Supplementary note: sequence changes in an 84-residue minibinder against a YCII-related domain-containing protein

The surface that the binder covers is a mixed one: greasy and aromatic side chains lie beside acidic residues and stretches of exposed backbone, drawn from helices, strands and loops. It belongs to a YCII-related domain-containing protein from Actinomycetes, and the sequence used may be one domain of that protein. The structures and the effects on binding described here all come from a structure prediction model, and none has been tested in the laboratory.

Target sequence: MKYILLAYTNKADWDSVDIESPEFLAMCQFYEDLGKELTESGEFVATEGLAHPSLTTTVRKGEGGAVAVDGPYAESKEVLASYAIVDTASHDRAVEIAARIAEAVGDTIEIRPIPDGAEGSVPADGAAPAGS

Starting binder sequence, the first parent sequence: DLLEILGIRIRRVYEDDITVVIIEVEDAMAGLRPVLPEIIYAIARKYNADLIKVIIHGDEGTREMEFRYDPDTGRLTLIRSRRR

Predicted structure:
């Protein structure tokens, strides 16, 4: 089953990243190694980093049609920095991958299943997905 | 140097009293995709860039982006984006 992994980072950390630090290089190497591993196992689907939050446009329904406003839907100290999509045999495997990212990168990872074209999804183990 | 190992080259040009930073990315490694926007922002901030030009060479051709950076507010503005 496919799962989206949404990586949230602290806005101040995002704005102050030090690209010369050993920690930043280690993060890049981690992503490279993880990408190779998941590609070899057939679990990798997609990943992208997102632009700085100041480039966000919010579009909402208005009285005269759609309205576009610069900026995020809500101000937050946490910003969506990147996403990945993985195809795993179980929810527990997707959590394991997300835990490795959280430990290596320091982001908070939100996981949500992507149904295979059926109504909703149930984890392969029969357990209900955990919260959010 | 570390960025060159990752396939990222940075050039700084001063033109008409503005600082232009050119970021050239060779071979878009899958590992860099999640962090490339953070790299671009960090470079803009480090060099106090007024304008940032990003050139990404990949399997599907070259992508070019241009941003204005305001060092006083830390905001980016997308000026231009194109694919060749």
């Amino acid at each position: 089953m496919k799962y989206i992994l949404l990586a949230y980072t602290n806005k101040a950390d995002w704005d102050s990243v030090d690209i010369e630090s050993p920690e930043f290089l280690a993060m890049c190497q981690f992503y490279e190694d993880l990408g190779k591993e998941l590609t070899e196992s057939g679990e990798f689907v997609a990943t992208e980093g997102l632009a700085h939050p100041s480039l966000t446009t919010t579009v909402r329904k208005g009285e005269g049609g759609a309205v576009a406003v610069d900026g995020p839907y809500a101000e937050s100290k946490e910003v969506l920095a990147s996403y990945a999509i993985v195809d795993t045999a179980s929810h527990d495997r997707a959590v394991e991958i997300a835990a490795r990212i959280a430990e290596a990168v320091g982001d908070t990872i939100e996981i949500r299943p992507i149904p295979d074209g059926a109504e909703g999804s149930v984890p392969a183990d029969g357990a209900a997905p955990a919260g959010s | 140097d570390l960025l060159e190992i990752l396939g990222i080259r940075i050039r700084r040009v001063y033109e008409d009293d503005i600082t232009v930073v050119i970021i050239e990315v060779e071979d878009a490694m899958a590992g860099l995709r999640p962090v490339l926007p953070e790299i671009i922002y960090a470079i803009a901030r480090k060099y106090n860039a007024d304008l940032i030009k990003v050139i990404i060479h990949g399997d599907e051709g070259t992508r070019e982006m241009e941003f204005r950076y305001d060092p006083d507010t830390g905001r980016l503005t997308l000026i231009r984006s194109r694919r060749r």

In the starting model, the binder's second helix does most of the work. Its I39 rests on the target's I19 and F24, Y41 lies among the target's W14, D15 and H52, and R45 hydrogen-bonds through its side chain to the backbone of the target's D15 and V17. Binder R33 and K46 form salt bridges with the target's E48 and E20. The first helix and the last two strands add smaller contacts. Each variant below is compared with the parent sequence current at that point.

According to the prediction, I39Y, Y41→I and R75→N together make the binder much worse at holding the target, so the parent sequence stays. I39 and Y41 sit on the second helix, and R75, on the last strand, touches the target's S54. The model places this variant too uncertainly for its new contacts to be read. One possible reason is that tyrosine brings a polar hydroxyl to the greasy site formed by the target's I19 and F24, but the three changes cannot be separated.

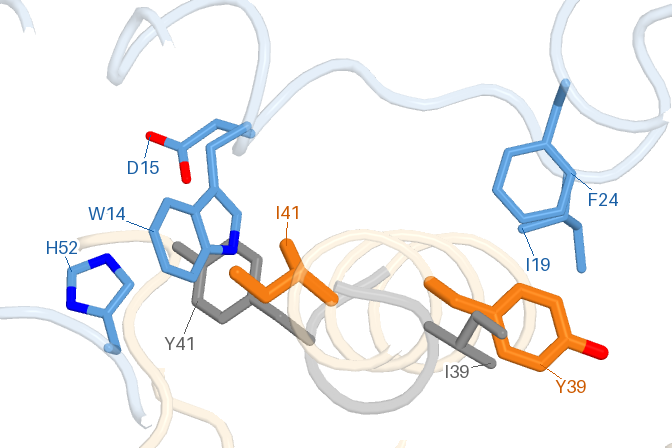
Close-up of I39→Y and Y41→I, with the old side chains in gray, the new ones in orange and the target's residues, including W14, I19, F24 and H52, in blue. Only one of the repeated predictions is pictured each time, with dashes for its possible hydrogen bonds; some don't hold up in repeat predictions, and the text doesn't count them.

I39→V, Y41→F and I43→T, all on the second helix, appear to impair predicted binding to the target severely, and the parent sequence is kept. I43 normally rests against the target's I19. Again the variant has no reliable placement, so what replaces the old contacts is unknown. Valine and threonine are both smaller than isoleucine and may cover the target's greasy residues less well, while Y41→F removes only a hydroxyl.

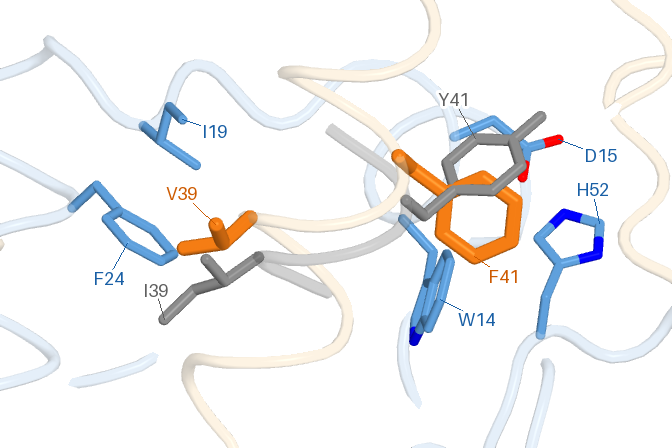
Close-up of Y41→F and I39→V, laid onto the earlier design's pose, with the target's W14, D15, I19, F24 and H52.

With E38→Y and Y69→F, the binder is predicted to hold the target about as firmly as before, and neither change is carried forward. E38, on the second helix, touches the target's W14; Y38 keeps that contact and adds V17 and F24. Meanwhile binder Y41 loses its contact with the target's D15, which may offset the gain. Position 69, on the fourth strand, has no steady contact with the target in either form.

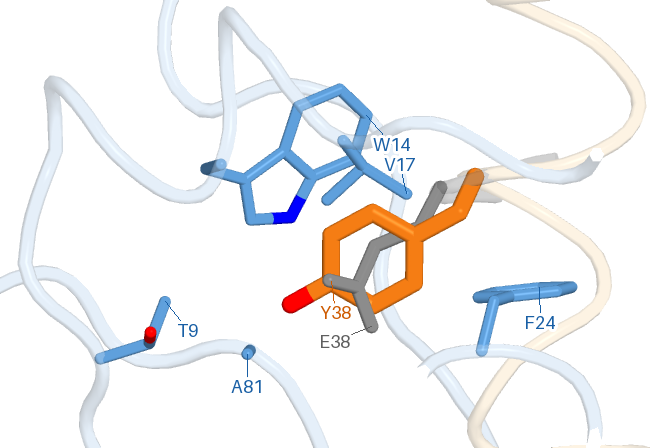
Close-up of E38→Y beside the target's W14, V17 and F24.

According to the prediction, M29→F, P34→R and E38→Q leave the binder no better or worse at holding the target, and the parent sequence stands. F29, in the loop before the second helix, still touches the target's E32, and Q38 still touches W14. R34 keeps the target's Y31, gives up T47, and gains contact and a hydrogen bond with S82. The long polar arginine seems to trade one neighbor for another at little net cost.

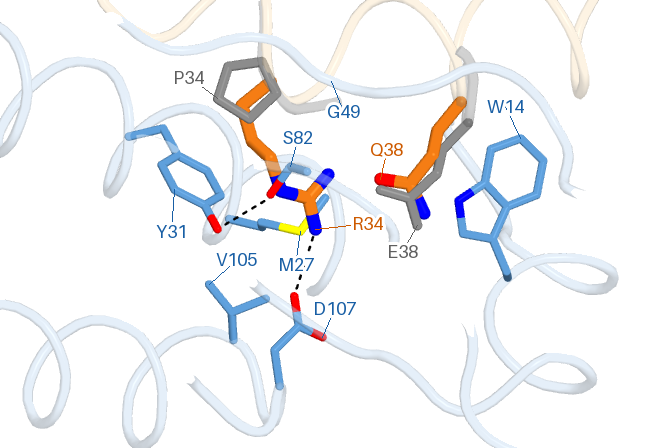
Close-up of P34→R and E38→Q, with the target's W14, Y31 and S82 among the residues drawn.

E38→N, A42→E and R75→Y appear to impair predicted binding to the target, and the parent sequence remains in use. The contacts alone would not suggest this: N38 adds the target's V17 to W14, Y75 adds H52 to S54, and E42 still touches I19, as A42 does. A likely weakness is the charged glutamate set against greasy I19, though the other two changes could also contribute.

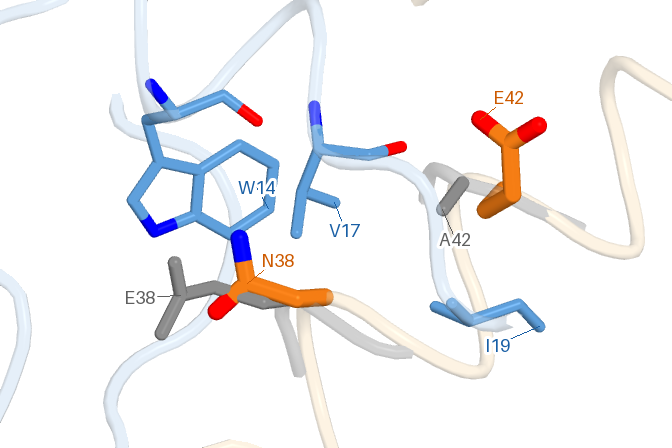
Close-up of E38→N and A42→E near the target's W14, V17 and I19.

With I39→F and T77→F, the binder is predicted to hold the target less firmly, so both changes are dropped. F39 touches the same target residues as I39, namely I19 and F24. On the last strand, T77 makes only marginal contact with the target's L55, and F77 makes no steady contact at all. The contacts leave the loss largely unexplained; the bulkier phenylalanine may fit less comfortably at position 39.

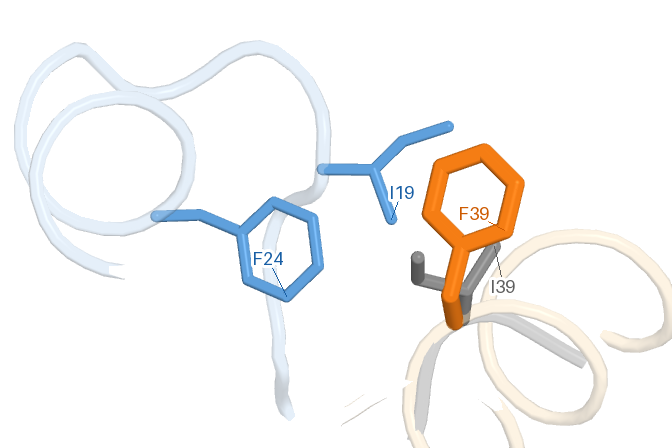
Close-up of I39→F against the target's I19 and F24.

According to the prediction, L6→V, E38→D and I43→P make the binder much worse at holding the target, and the parent sequence is retained. L6, on the first helix, touches the target's C28, while E38 and I43 touch W14 and I19 from the second. No trustworthy placement exists for the variant. Proline is a plausible culprit, since it tends to disrupt a helix when placed within one, but the other two changes are not excluded.

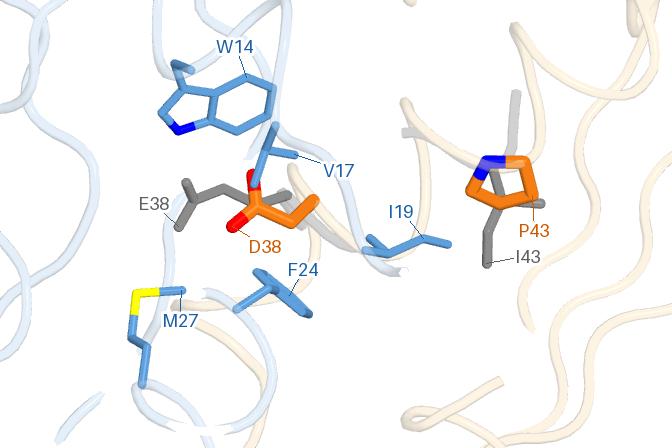
Close-up of E38→D and I43→P, laid onto the earlier design's pose, with the target's W14, I19 and F24 among the residues drawn.

G31→A, R45→N and L76→W appear to impair predicted binding to the target, and the parent sequence is unchanged. All three positions lose ground. A31 no longer makes the backbone hydrogen bond to the target's E32, N45 keeps only a faint touch on D15, and W76, on the last strand, loses H52 and its backbone hydrogen bond to S54. Asparagine is much shorter than arginine, which may explain the loss at position 45.

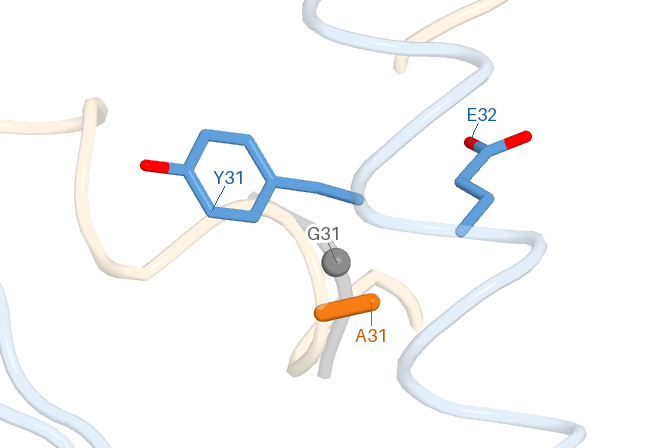
Close-up of G31→A near the target's Y31 and E32.

With P37→N and I39→F, the binder is predicted to hold the target less firmly, and neither change is kept. P37, on the second helix, touches the target's G49, L50 and A51. N37 keeps the last two and hydrogen-bonds through its side chain to the backbone of G49, while F39 again matches the contacts of I39. The cause is not visible in these contacts. I39→F has now accompanied two losses, each time with a partner, so suspicion falls on it without proof.

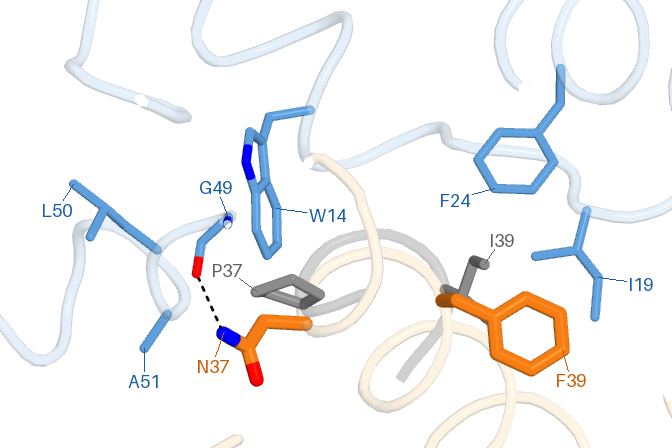
Close-up of P37→N and I39→F, with the target's I19, F24, G49, L50 and A51 among the residues drawn.

According to the prediction, P37→I, E38→V and I43→Y make the binder worse at holding the target, and the parent sequence carries on. I37 loses the target's A51. V38 adds V17 and F24 to W14, and Y43 keeps I19 while gaining a hydrogen bond to E20. Elsewhere, binder R75 gains L55 and Y41 loses D15. More contacts are gained than lost, so the contacts do not account for the result.

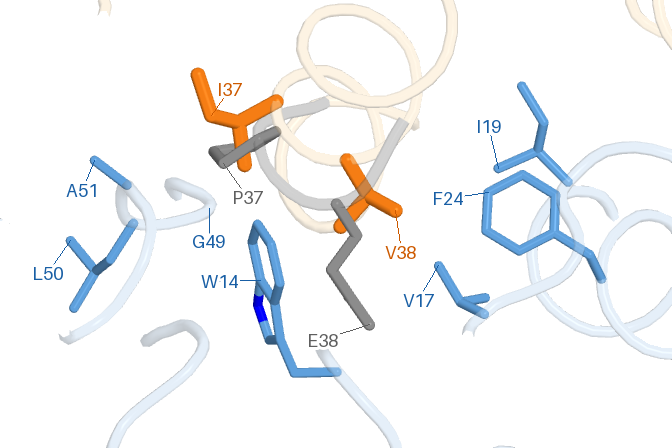
Close-up of P37→I and E38→V, with the target's W14, F24, G49 and L50 among the residues drawn.

G31→V, P34→I and F67→Y appear to improve predicted binding to the target by a large margin, and this variant becomes the new parent sequence. V31 keeps the backbone hydrogen bond to the target's E32 and adds contact with C28. I34 holds the same neighbors as P34, Y31 and T47, and Y67, on the fourth strand, still touches L55. Binder L2 gains F24 and V35 gains C28, while L6 loses C28 and I43 loses I19. Extra greasy surface at position 31 may help, but the three changes are not separated.

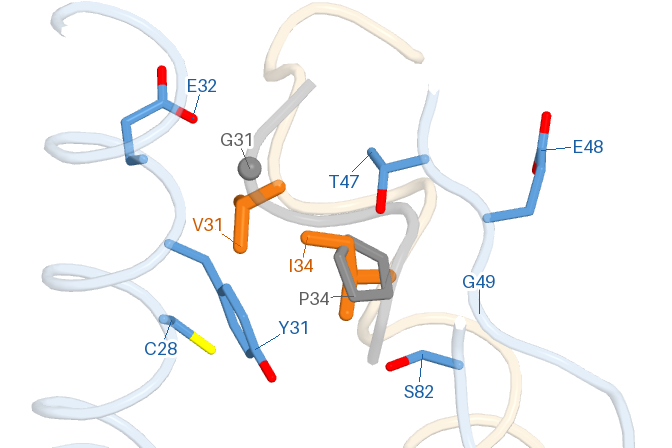
Close-up of P34→I and G31→V, with the target's C28, Y31, E32 and T47 among the residues drawn.

With V35→I, R45→K and R75→T, the binder is predicted to hold the target far less firmly, so the new parent sequence stays. I35 touches the target's F24 and C28 just as V35 does. K45 still hydrogen-bonds to the backbone of D15 but loses V17 and S16. T75 keeps S54 and loses the salt bridge that R75 makes with D70 in this parent. Lysine has fewer hydrogen-bonding groups than arginine, which may matter at position 45.

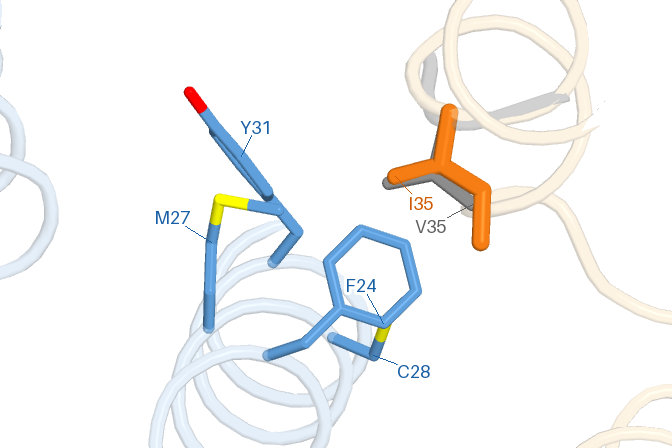
Close-up of V35→I, with the target's F24 and C28 among the residues drawn.

According to the prediction, A30→I and E38→Y make the binder better at holding the target, and both changes enter the parent sequence. A30, at the start of the second helix, only grazes the target's E32; I30 makes a backbone hydrogen bond to E32 and touches G35. Y38 keeps W14 and adds V17 and F24. Binder V31, P37 and I43 also gain E32, W14 and I19 in turn. The larger greasy and aromatic side chains plausibly cover more of the target. E38→Y made little difference earlier, in another parent and with another partner, so the credit cannot be assigned.

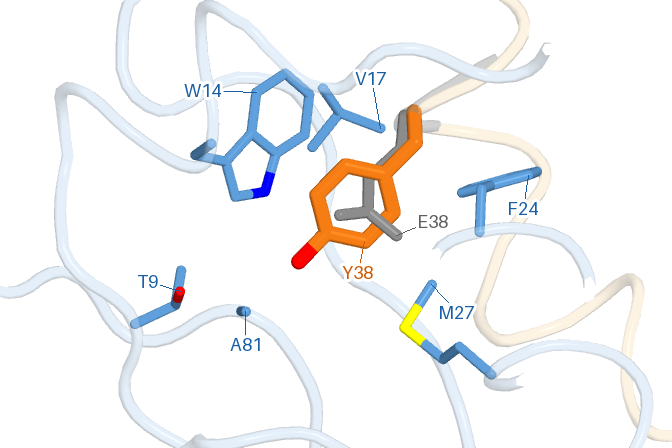
Close-up of E38→Y, with the target's W14, V17 and F24 among the residues drawn.

Y41→H, R75→E and T77→R appear to have no real effect on predicted binding to the target, and the parent sequence is left as it is. H41 keeps the target's W14, D15 and H52 and adds a hydrogen bond to H52. E75 still touches S54 but loses the salt bridge to D70, as expected when two acidic residues face each other. R77 makes the same marginal contact with L55 as T77. The gain and the loss may roughly cancel.

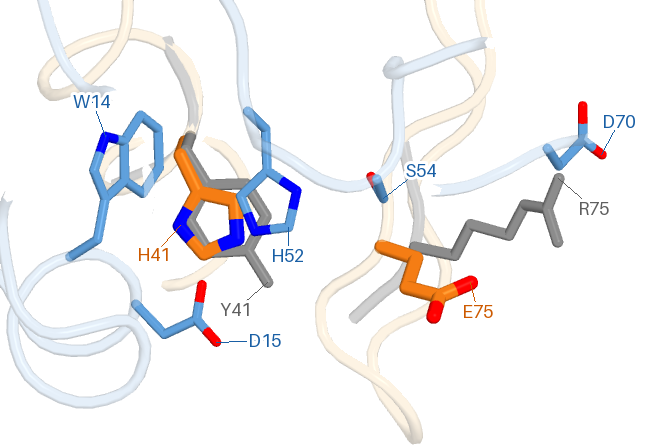
Close-up of Y41→H and R75→E near the target's W14, D15, H52, S54 and D70.

With L3→K and R45→Y, the binder is predicted to hold the target far less firmly, and the parent sequence is kept. K3, on the first helix, loses the slight touch that L3 has on the target's I19. Y45 loses everything R45 provides: the hydrogen bonds to the backbone of D15 and V17, and the contact with S16. Small gains by binder L2, I30 and Y38 do not make up for this. Tyrosine lacks arginine's charge and several hydrogen-bonding groups, a likely but unisolated cause.

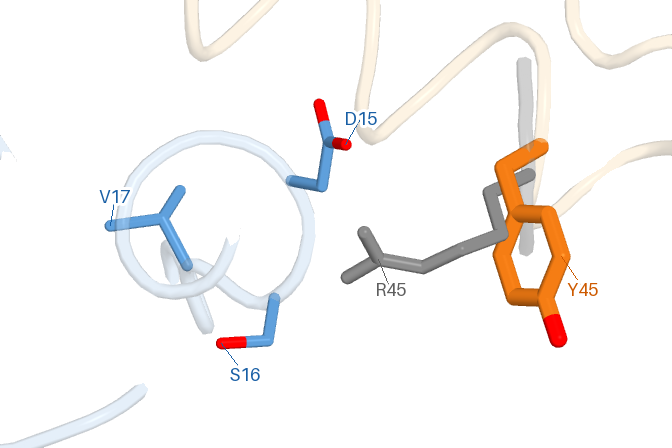
Close-up of R45→Y near the target's D15, S16 and V17.

According to the prediction, Y41→H and R75→E leave the binder no better or worse at holding the target, and the parent sequence is not altered. This repeats an earlier combination without the change at position 77. H41 again adds a hydrogen bond to the target's H52, and E75 again gives up D70. Binder I30 gains F44 but loses its backbone hydrogen bond to E32. Histidine is polar and aromatic, like tyrosine, which may be why position 41 accepts it.

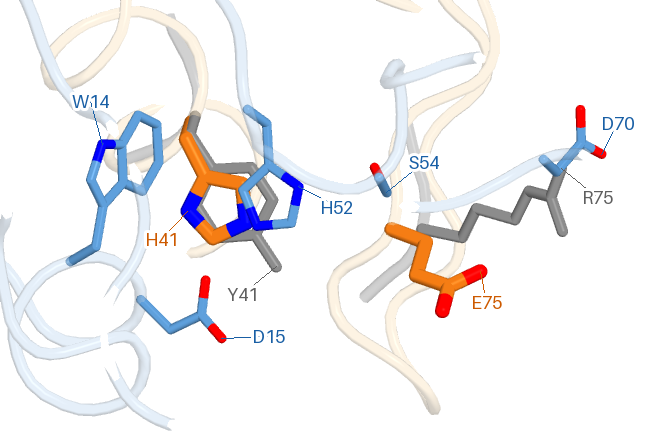
Close-up of Y41→H and R75→E, without a change at position 77, near the target's W14, D15, H52, S54 and D70.

L3→Q and Y38→W appear to impair predicted binding to the target, and the parent sequence holds its place. W38 keeps the target's W14, V17 and F24 and adds M27, yet binder P37 loses W14. Q3 loses the faint touch on I19, which L2 picks up instead. Tryptophan's extra bulk may disturb its surroundings, though the polar glutamine on the first helix could equally be responsible.

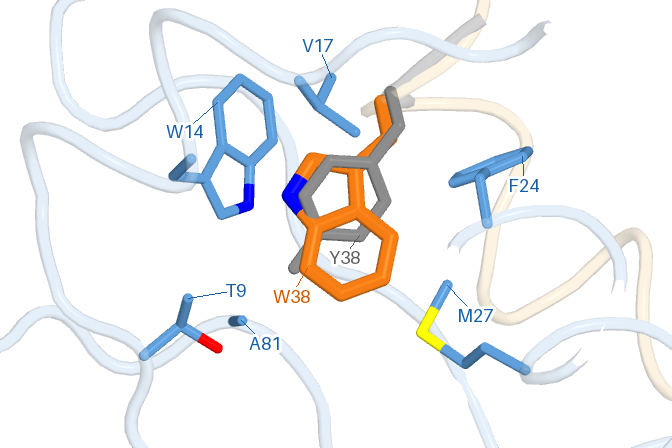
Close-up of Y38→W, with the target's W14, V17, F24 and M27 among the residues drawn.

With D72→E, R75→E and S81→A, the binder is predicted to hold the target about as firmly as before, and the parent sequence is unchanged. Positions 72, in a loop, and 81, on the last strand, have no steady contact with the target before or after. E75 keeps S54 and loses D70, while binder I30 gains F44 and loses its backbone hydrogen bond to E32. The salt bridge at position 75 seems to contribute little.

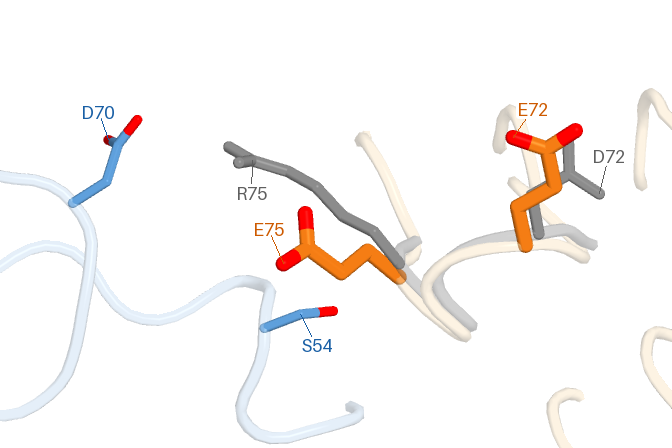
Close-up of R75→E and D72→E near the target's S54 and D70.

The best design overall is therefore the parent sequence reached with A30→I and E38→Y, which also carries G31→V, P34→I and F67→Y. It is predicted to bind far better than the starting binder.

Final binder sequence: DLLEILGIRIRRVYEDDITVVIIEVEDAMIVLRIVLPYIIYAIARKYNADLIKVIIHGDEGTREMEYRYDPDTGRLTLIRSRRR

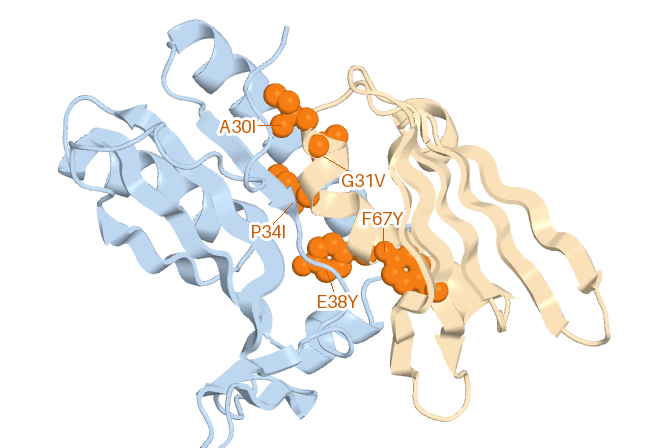
The whole final complex, with the target in pale blue, the binder in pale orange and the side chains that differ from the starting binder shown as orange spheres.

Taken together, the predictions favor a binder that lays one helix across this target, with a different kind of side chain at each part of the surface. Near the target's D15 and V17, position 45 should stay arginine: asparagine, lysine and tyrosine all appear in weaker variants, always with other changes. Facing I19 and F24, position 39 favors isoleucine, since valine, phenylalanine and tyrosine each accompany a loss. Isoleucine also looks safest at position 43, and a small uncharged residue at position 42.

Around the target's W14, position 38 suits tyrosine, which is neutral in one setting and part of an improvement in another. Glutamine is tolerated there, while tryptophan, valine, asparagine and aspartate occur only in weaker combinations. Position 41 accepts tyrosine or histidine. Near C28, Y31, E32 and G35, the greasy trio I30, V31 and I34 belongs to the best design, although no single member has been shown to be responsible. Proline at position 37 is better left alone, as is leucine at position 3 despite its slight contact.

Opposite charges suit the target's E48 and E20, where R33 and K46 form salt bridges, though neither was varied. The bridge from R75 to D70 looks dispensable, because glutamate at position 75 is tolerated repeatedly. What to avoid is proline deep in the helix, charge against I19, and any shortening or replacement of R45. A longer list of contacts is not a reliable guide either, since several variants gain contacts and are still predicted to bind less well.